# Mutating a nanobody against ribosomal protein bS16

The target is bacterial small ribosomal subunit protein bS16: MLRIRLSRHGRKKDPHYRVVVAEKHKAREGRFVEIVGYYNPALKPVRLKLDLDRIEHWVKQGAQPSNTVRVLINKVRQST

The starting binder is a 122-residue nanobody (VHH): QVQLVESGGGSAQPGGSLRLSCAVSGSISDIFIAGWFRQAPGKQRELVARIQKVLDYINYADSVKGRFTISRDNGWNTVYLQSNSLKPEDSAVYYCNVSSDPDDDDGEDGYWGQGTQVTVSS

Co-folded model of the target and the binder:
């Protein structure tokens, strides 16, 4: 089952994340099908970029966004 | 070993307040989600409040909106639930849950406390 999840990228002191499509347990191991966004909370301003068209494609294919990813999607939609 | 210890439960009168605390100790990587759940006898456990490190986003169950406030300290070593305007239907065992997985929606991959009883007189 595919999920749309955060994948940690970077150091604990300088955390940033990729938003990835991956199977439920493989995203934590860094194995993914596609990168669909980035979230870097350490930048000023915060870097948040999502490819909403690709996210919608995967949701139509049955991928399930986590609650955290849904929060990010809503944030981007509110900013456009 | 990660340990979560809830405190601050007890008895209250209707309209009263309690402040629940969840102390997190042990070897855990960065916490990304903390939440409070509750379970009354004969009912399913339900989410009460959740705070996510991402965007510092907070969710509340509809039944507690405007009455309860979740918070945490800067280090995520303690998570709080300020429970105001208590009602008899708030009586339950309250559980703290934390997760180092930012995508742990239901606490399945997280850590749970043993619970603290909240009893609101009818």
């Amino acid at each position: 089952m595919l999920r749309i999840r955060l994948s940690r990228h970077g150091r604990k002191k300088d955390p940033h994340y990729r938003v990835v499509v991956a199977e439920k347990h493989k995203a934590r191991e860094g194995r993914f099908v596609e990168i669909v966004g980035y979230y870097n909370p350490a930048l000023k301003p915060v870097r948040l970029k999502l490819d909403l068209d690709r996210i919608e494609h995967w949701v139509k294919q049955g991928a399930q966004p986590s609650n955290t990813v849904r929060v990010l999607i809503n944030k981007v939609r509110q900013s456009t | 070993q990660v340990q979560l210890v809830e405190s601050g439960g007890g008895s209250a009168q209707p309209g009263g307040s309690l402040r629940l605390s969840c102390a997190v100790s042990g070897s855990i990587s960065d916490i990304f989600i903390a939440g409070w759940f509750r379970q009354a006898p004969g009912k399913q456990r339900e989410l009460v409040a959740r705070i996510q490190k991402v965007l510092d986003y907070i969710n509340y169950a509809d039944s507690v909106k405007g009455r309860f406030t979740i918070s945490r300290d800067n280090g995520w070593n303690t998570v709080y639930l300020q429970s105001n305007s208590l009602k008899p239907e708030d009586s339950a065992v309250y559980y703290c849950n934390v997760s180092s997985d930012p995508d742990d929606d239901d606490g399945e991959d997280g850590y749970w406390g043993q619970g603290t009883q909240v009893t609101v007189s009818s």

The target site combines strand residues R3, R5, L6, S7, R8, Y17 and Y39, loop residues P65 and S66, and helical residues K24, R28, N67, T68, V69, V71 and L72. Numbering is sequential along each chain, with no antibody scheme applied.

Every structure and change in binding described here is predicted by computation, not measured. Each mutant is compared with the parent sequence, the best design up to that point. Mutations are always in the binder.

## D103S

Q: What happens when D103 in CDR3 becomes serine?

A: The mutant is inferior by the score. In the parent, D103 forms a salt bridge with target R5, hydrogen-bonds to S66 and the L6 backbone, and packs against all three. Serine, short and neutral, probably cannot sustain this network, and no reliable binding pose emerges.

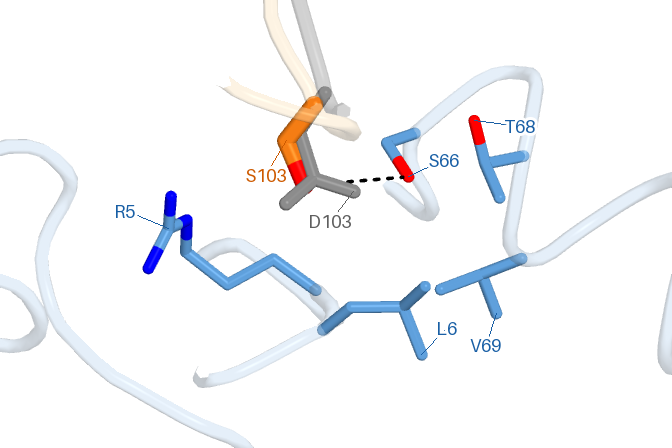
D103S beside target R5, L6 and S66, with the old side chain gray, the new one orange and target residues blue. In every panel, a dashed line is a polar contact in that particular model; only those that persist from model to model count as bonds in the text.

## I33M and V54G

Q: How does I33M in CDR1 fare together with V54G in CDR2?

A: By the score, the pair is inferior. I33 has no consistent target contact, whereas V54 rests against target Y39, T68 and L72. The mutant's placement is uncertain. Removing the valine side chain is a plausible cause, though the two mutations cannot be separated.

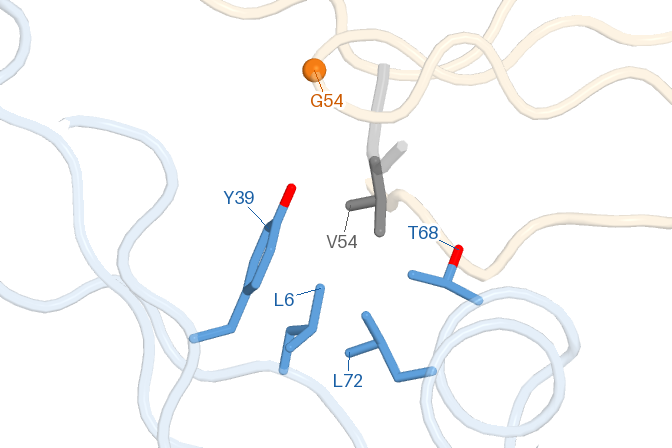
V54G laid onto the parent's pose, near target L6, Y39, T68 and L72.

## D103V

Q: What does valine do at position 103?

A: It proves far inferior by the score, and the model cannot dock it convincingly. Valine has neither a charge for target R5 nor side-chain oxygens for S66 and the L6 backbone. Serine's smaller penalty suggests that some polarity here is preferable to none.

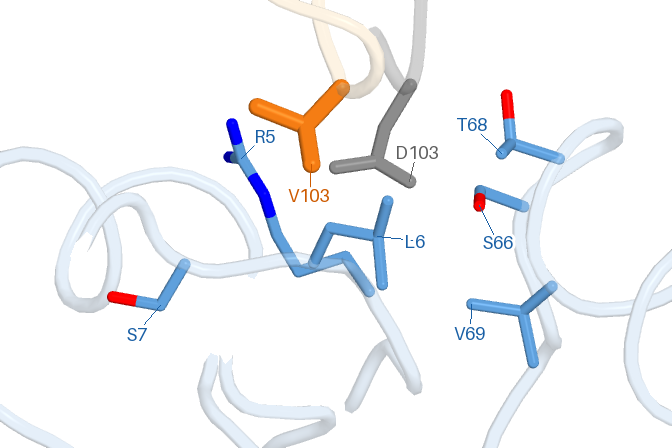
D103V with target R5, L6, S66 and T68.

## R50F, D103N and D105M

Q: What follows from combining R50F in CDR2 with D103N and D105M in CDR3?

A: The result is far inferior by the score. Parent R50 only grazes target N67, but D105 pairs with R3, packs against S66 and N67, and hydrogen-bonds to the N67 backbone. No dependable pose remains. Neutralizing two aspartates that face arginines is a likely contributor.

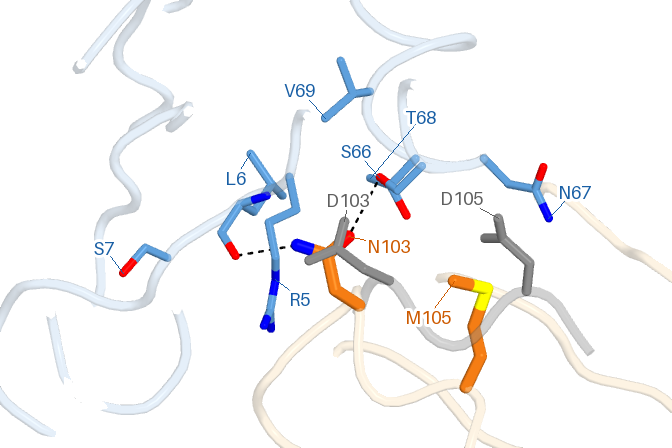
D103N and D105M near target R5, L6, S66 and N67.

## D105E

Q: How does exchanging D105 for glutamate turn out?

A: This mutant is far inferior by the score and has no well-defined pose. The charge is unchanged, so geometry is the likely issue: an extra methylene may carry the carboxylate out of register with target R3 and the N67 backbone.

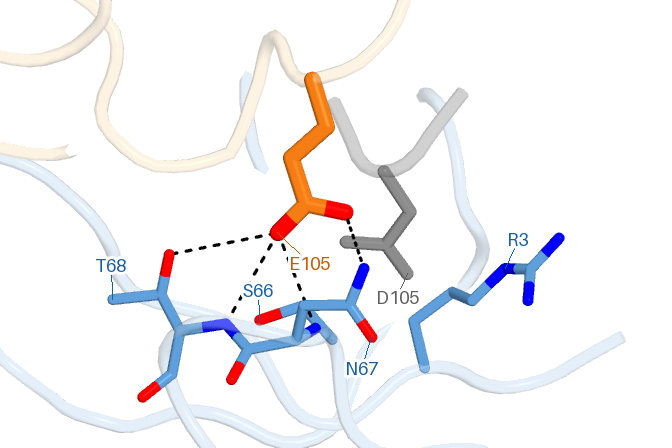
D105E alongside target R3, S66 and N67.

## D30E, Y57P and D103R

Q: What comes of D30E in CDR1, Y57P in CDR2 and D103R in CDR3?

A: The score rates the trio far inferior. D30 has no lasting contact, while Y57 lies against target V71. Proline could distort CDR2, and arginine at 103 puts a positive charge where target R5 had an acidic partner. Either might explain why no convincing complex forms.

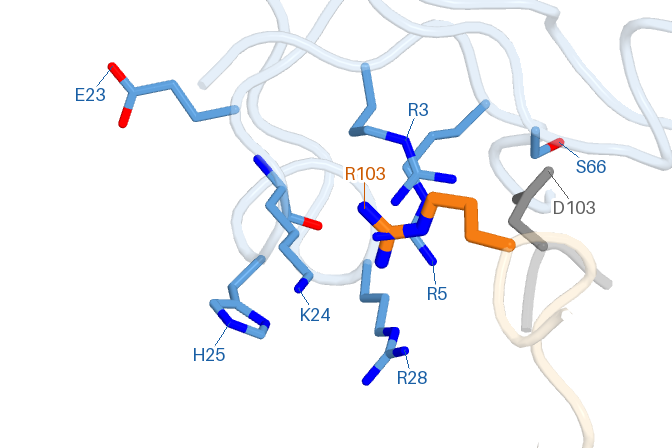
D103R laid onto the parent's pose, near target R3, R5, K24 and R28.

## D101L

Q: What is the effect of leucine in place of CDR3's D101?

A: The mutant is level with the parent sequence by the score and is not kept. D101 only brushes target R5, and leucine only brushes R28, while binder P102 picks up packing on Y17. This aspartate apparently contributes little in this parent.

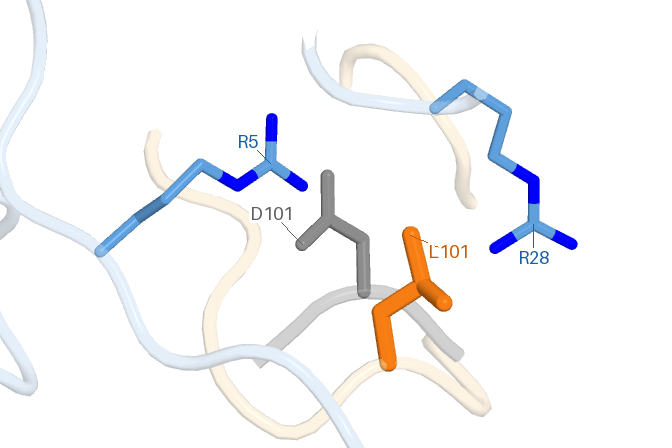
D101L with target R5 and R28.

## F32I, L55A and Y57K

Q: Where does F32I in CDR1, with L55A and Y57K in CDR2, leave the design?

A: It ends up far inferior by the score, without a trustworthy pose. In the parent, F32 packs against target Y17, L55 against L72 and K75, and Y57 against V71. Shrinking two side chains and charging the third probably sacrifices too much nonpolar contact.

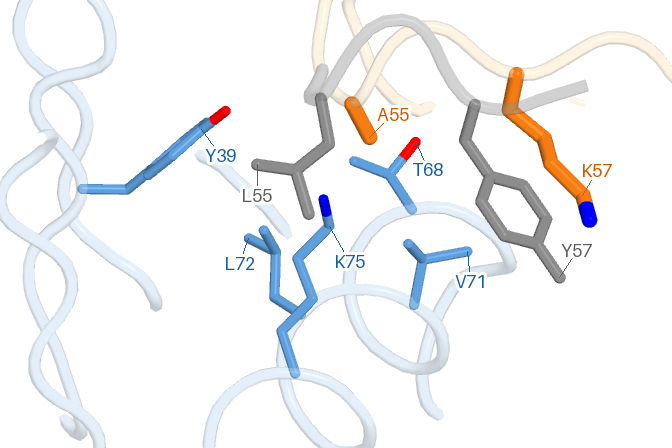
L55A and Y57K beside target V71, L72 and K75.

## D30Y and E108F

Q: What if D30 in CDR1 becomes tyrosine and E108 in CDR3 becomes phenylalanine?

A: The mutant is far inferior by the score and cannot be placed reliably. Neither original residue touches the target consistently, so contacts do not explain this. Losing two negative charges opposite a basic surface is one possibility.

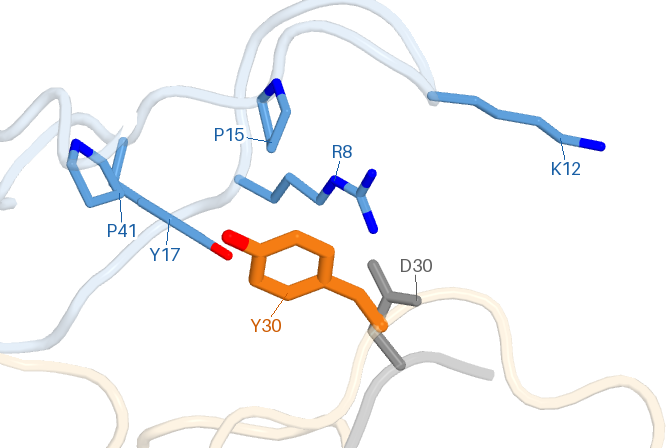
D30Y near target R8, K12 and Y17.

## Y57L and P102I

Q: How do Y57L in CDR2 and P102I in CDR3 perform together?

A: They are far superior by the score, and this mutant becomes the parent sequence. L57 keeps tyrosine's contact with target V71. P102 packed against L6 and made a backbone hydrogen bond to T68; I102 gives up that bond but covers L6, S7, R8 and Y17.

Binder V54 shifts from target L72 toward L6 and Y17, L55 trades K75 for T68, and D103 loses its packing on S66. Broader nonpolar coverage of the strands plausibly helps, but neither mutation is tested alone.

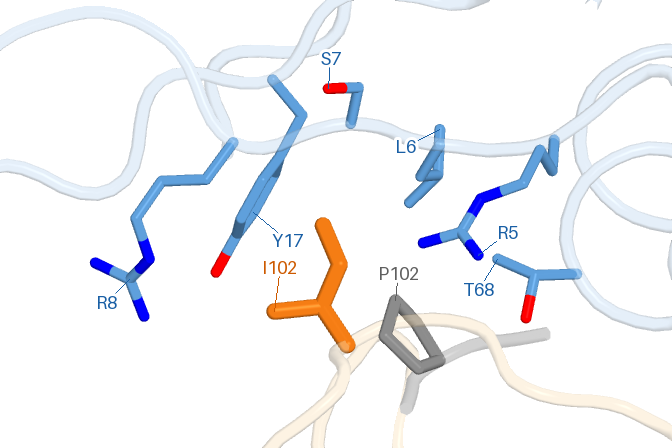
P102I among target L6, S7, R8 and Y17.

## L57S, D105S and D106I

Q: What results from L57S in CDR2 plus D105S and D106I in CDR3?

A: By the score, this combination is far inferior. In the parent, L57 covers target V71, D105 hydrogen-bonds to the N67 backbone, and D106 forms salt bridges with R3 and K24. The replacements seem poorly suited to those roles, and no credible pose is found.

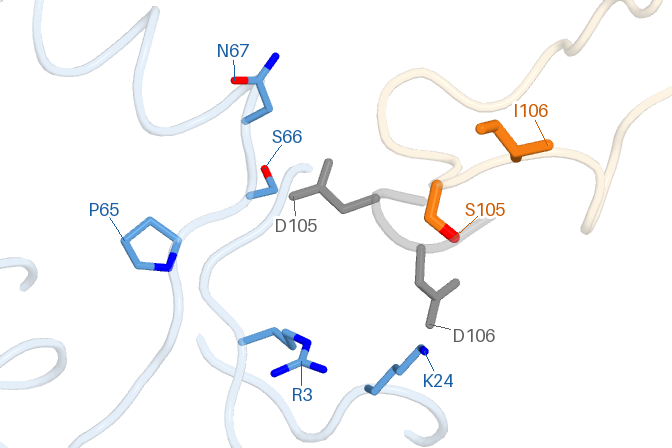
D105S and D106I near target R3, K24, S66 and N67.

## D109Q

Q: How does glutamine compare with CDR3's D109?

A: The score barely distinguishes them, so the parent sequence stays. A salt bridge with target R28 becomes simple packing. Meanwhile binder D105 takes over from D106 in pairing with R3, and V54 leaves Y39. With several acids nearby, this one charge seems dispensable.

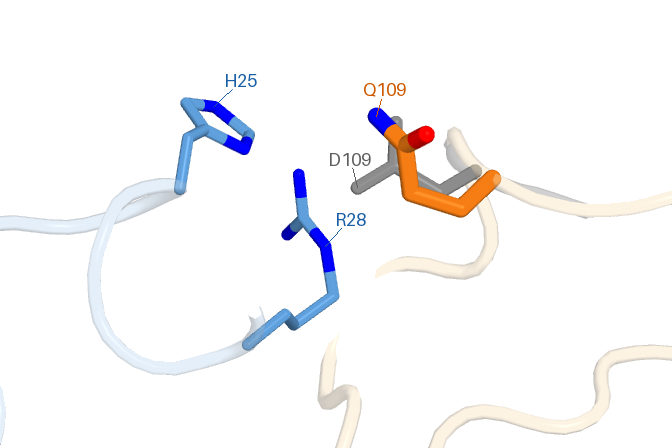
D109Q next to target H25 and R28.

## L55I and S99D

Q: What happens with L55I in CDR2 and S99D in CDR3?

A: The pair is inferior by the score. L55 packs against target Y39, T68, V71 and L72; isoleucine, branching closer to the backbone, misses L72. Neither serine nor aspartate at 99 makes a stable contact, and binder D106 loses its bridge to R3. Poorer packing at 55 may contribute.

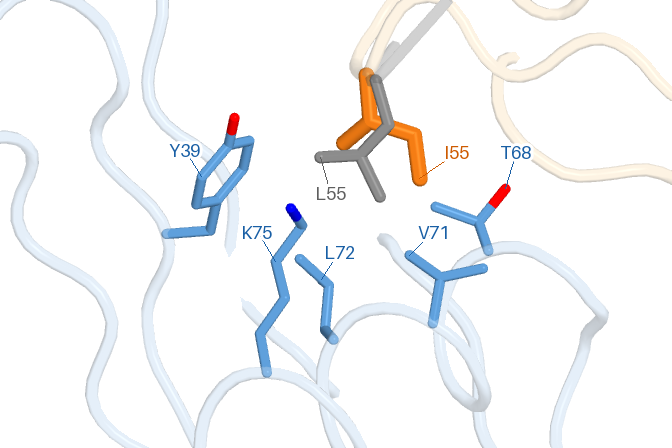
L55I with target Y39, T68, V71 and L72.

## F32H, Q52K and S99D

Q: What happens when F32H in CDR1 and Q52K in CDR2 accompany S99D?

A: This mutant is superior by the score and becomes the parent sequence. H32 hydrogen-bonds to target R8, where phenylalanine only packed. K52 retains glutamine's hydrogen bond to T68, and D99 now forms a salt bridge with R28.

Binder D30 also pairs with target K12 and N59 packs on N67, while V54 and L55 shed some packing. The added polar contacts suit a basic surface, but no single mutation can claim the gain.

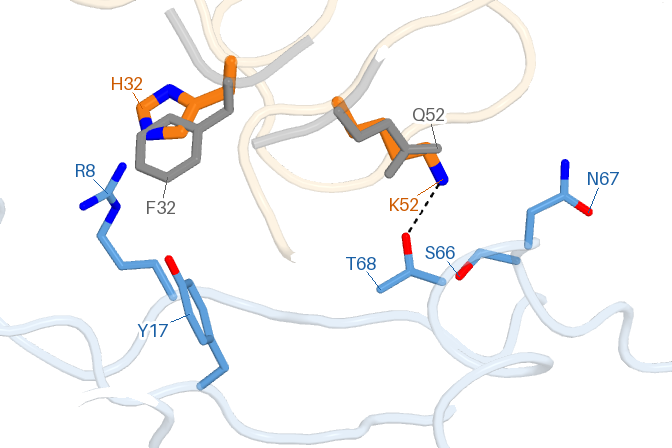
Q52K and F32H with target R8, Y17, N67 and T68.

## D30L, L57D and D99I

Q: How does the design respond to D30L, L57D and D99I, one in each CDR?

A: It is inferior by the score. Salt bridges from D30 to target K12 and from D99 to R28 disappear. D57 hydrogen-bonds to N67 and T68 but abandons leucine's contact with V71, and binder N59 and D103 each lose a hydrogen bond. The new bonds apparently do not repay these losses.

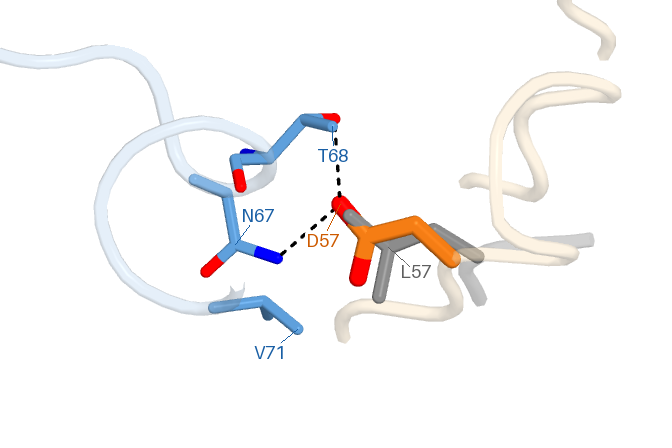
L57D beside target N67, T68 and V71.

## H32F and V54I

Q: What does returning position 32 to phenylalanine do alongside V54I?

A: By the score, the mutant is on a par with the parent sequence, which stays. The hydrogen bond to target R8 reverts to packing. I54 keeps valine's contact with L6 and exchanges T68 for Y17, while binder L55 leaves Y39. Both mutations may be tolerated, or their effects may cancel.

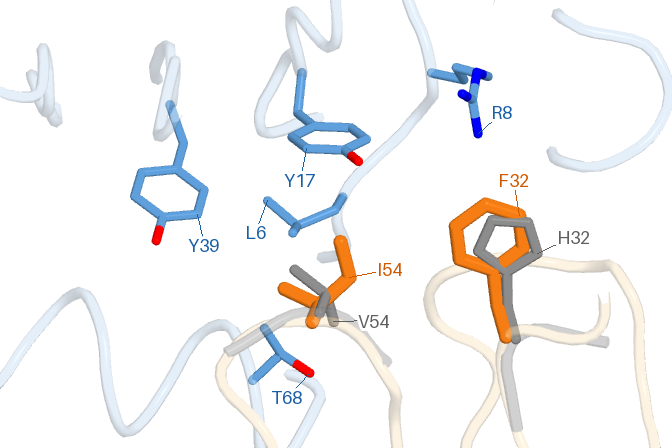
V54I and H32F near target L6, R8, Y17 and T68.

## D104T

Q: What is the result of threonine at CDR3 position 104?

A: The mutant is superior by the score and is carried forward. D104 had a salt bridge with target R28, which threonine hardly reaches. Binder D103 gains packing on T68, while the D30 bridge to K12 and the N59 hydrogen bond to N67 vanish. These contacts do not readily explain the gain; reduced repulsion within the acidic loop is one possibility.

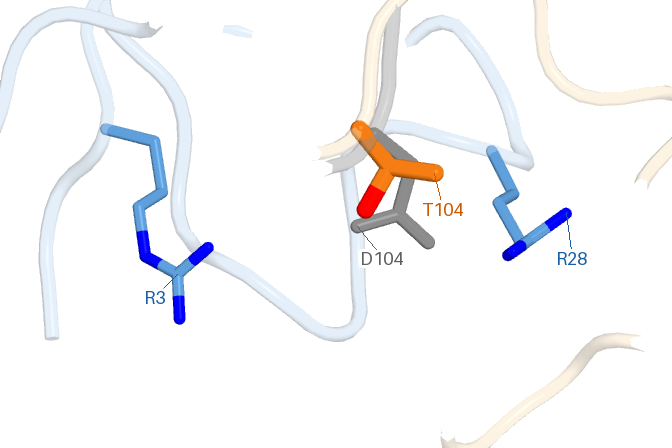
D104T with target R3 and R28.

## D103V and D109E

Q: How does D103V fare in this parent, paired with D109E?

A: The score finds it far inferior, and its pose is unresolved. Parent D103 hydrogen-bonds to target S66, T68 and the L6 backbone, and to R5 through its own backbone. D109 pairs with R28, a role glutamate might preserve. Valine is the likelier cause, given its earlier effect alone.

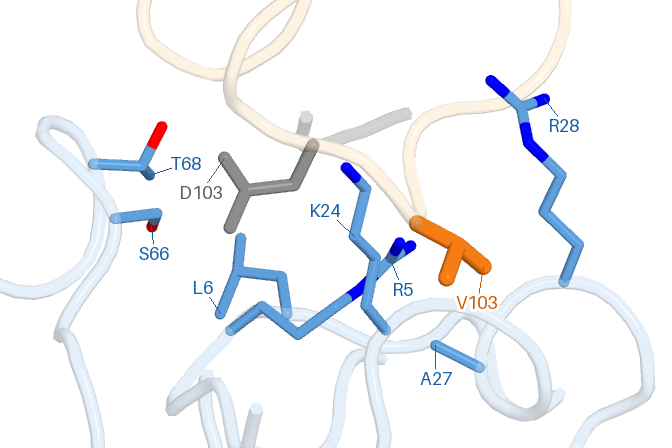
D103V laid onto the parent's pose, near target R5, L6, S66 and T68.

## D105Y

Q: What does tyrosine bring to position 105?

A: This mutant is far inferior by the score. D105 packs against target S66 and N67 and hydrogen-bonds to the N67 backbone; tyrosine instead packs on R3 and S66 and bonds to the Q64 backbone. Binder K52 and N59 gain hydrogen bonds to N67, but D106 loses its bridge to R3. As with glutamate, a longer side chain seems to fit poorly.

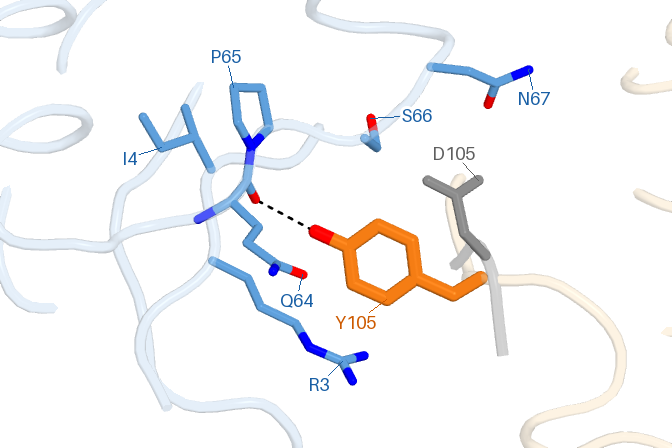
D105Y among target R3, Q64, S66 and N67.

## The resulting design

The best design carries F32H, Q52K, Y57L, S99D, P102I and D104T. It is far superior to the start by the score, with a confidently predicted interface.

Its sequence is: QVQLVESGGGSAQPGGSLRLSCAVSGSISDIHIAGWFRQAPGKQRELVARIKKVLDLINYADSVKGRFTISRDNGWNTVYLQSNSLKPEDSAVYYCNVDSDIDTDDGEDGYWGQGTQVTVSS

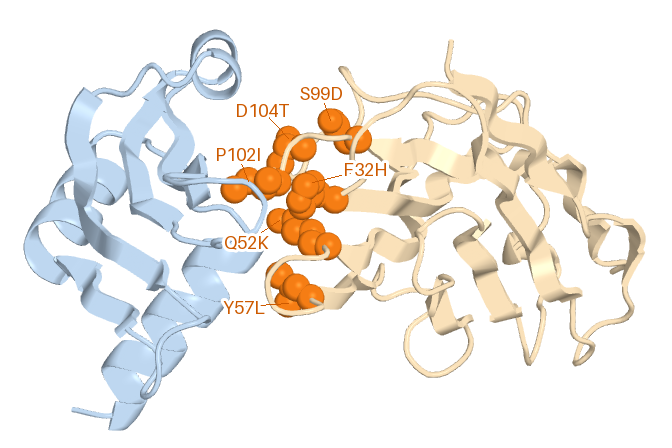
The final complex, with the target pale blue, the binder pale orange and side chains that differ from the start as orange spheres.

## What bS16 wants from a binder

The predictions favor aspartate at binder positions 103 and 105, hydrogen-bonding to the target's L6 backbone and S66–T68 segment. Every mutant that replaces either is inferior, even with the charge-preserving D105E.

They also favor nonpolar side chains at the packing positions: I102 and V54 over target L6 and Y17, L55 against Y39, V71 and L72, and L57 against V71. Polar K52 and H32 bond to target T68 and R8. Support for these choices comes from combined mutations, so their individual value is less certain.

Around this core, the predictions favor acidic partners for target R3, R5, R8, K24 and R28, supplied by binder D30, D99, D101, D106, E108 and D109. Not every acid is needed: 101 and 109 each tolerate a neutral replacement in the parents tested, and threonine is preferred at 104. The predictions argue against removing several acids at once, putting tiny or charged residues at the CDR2 packing positions, and disturbing D103 or D105.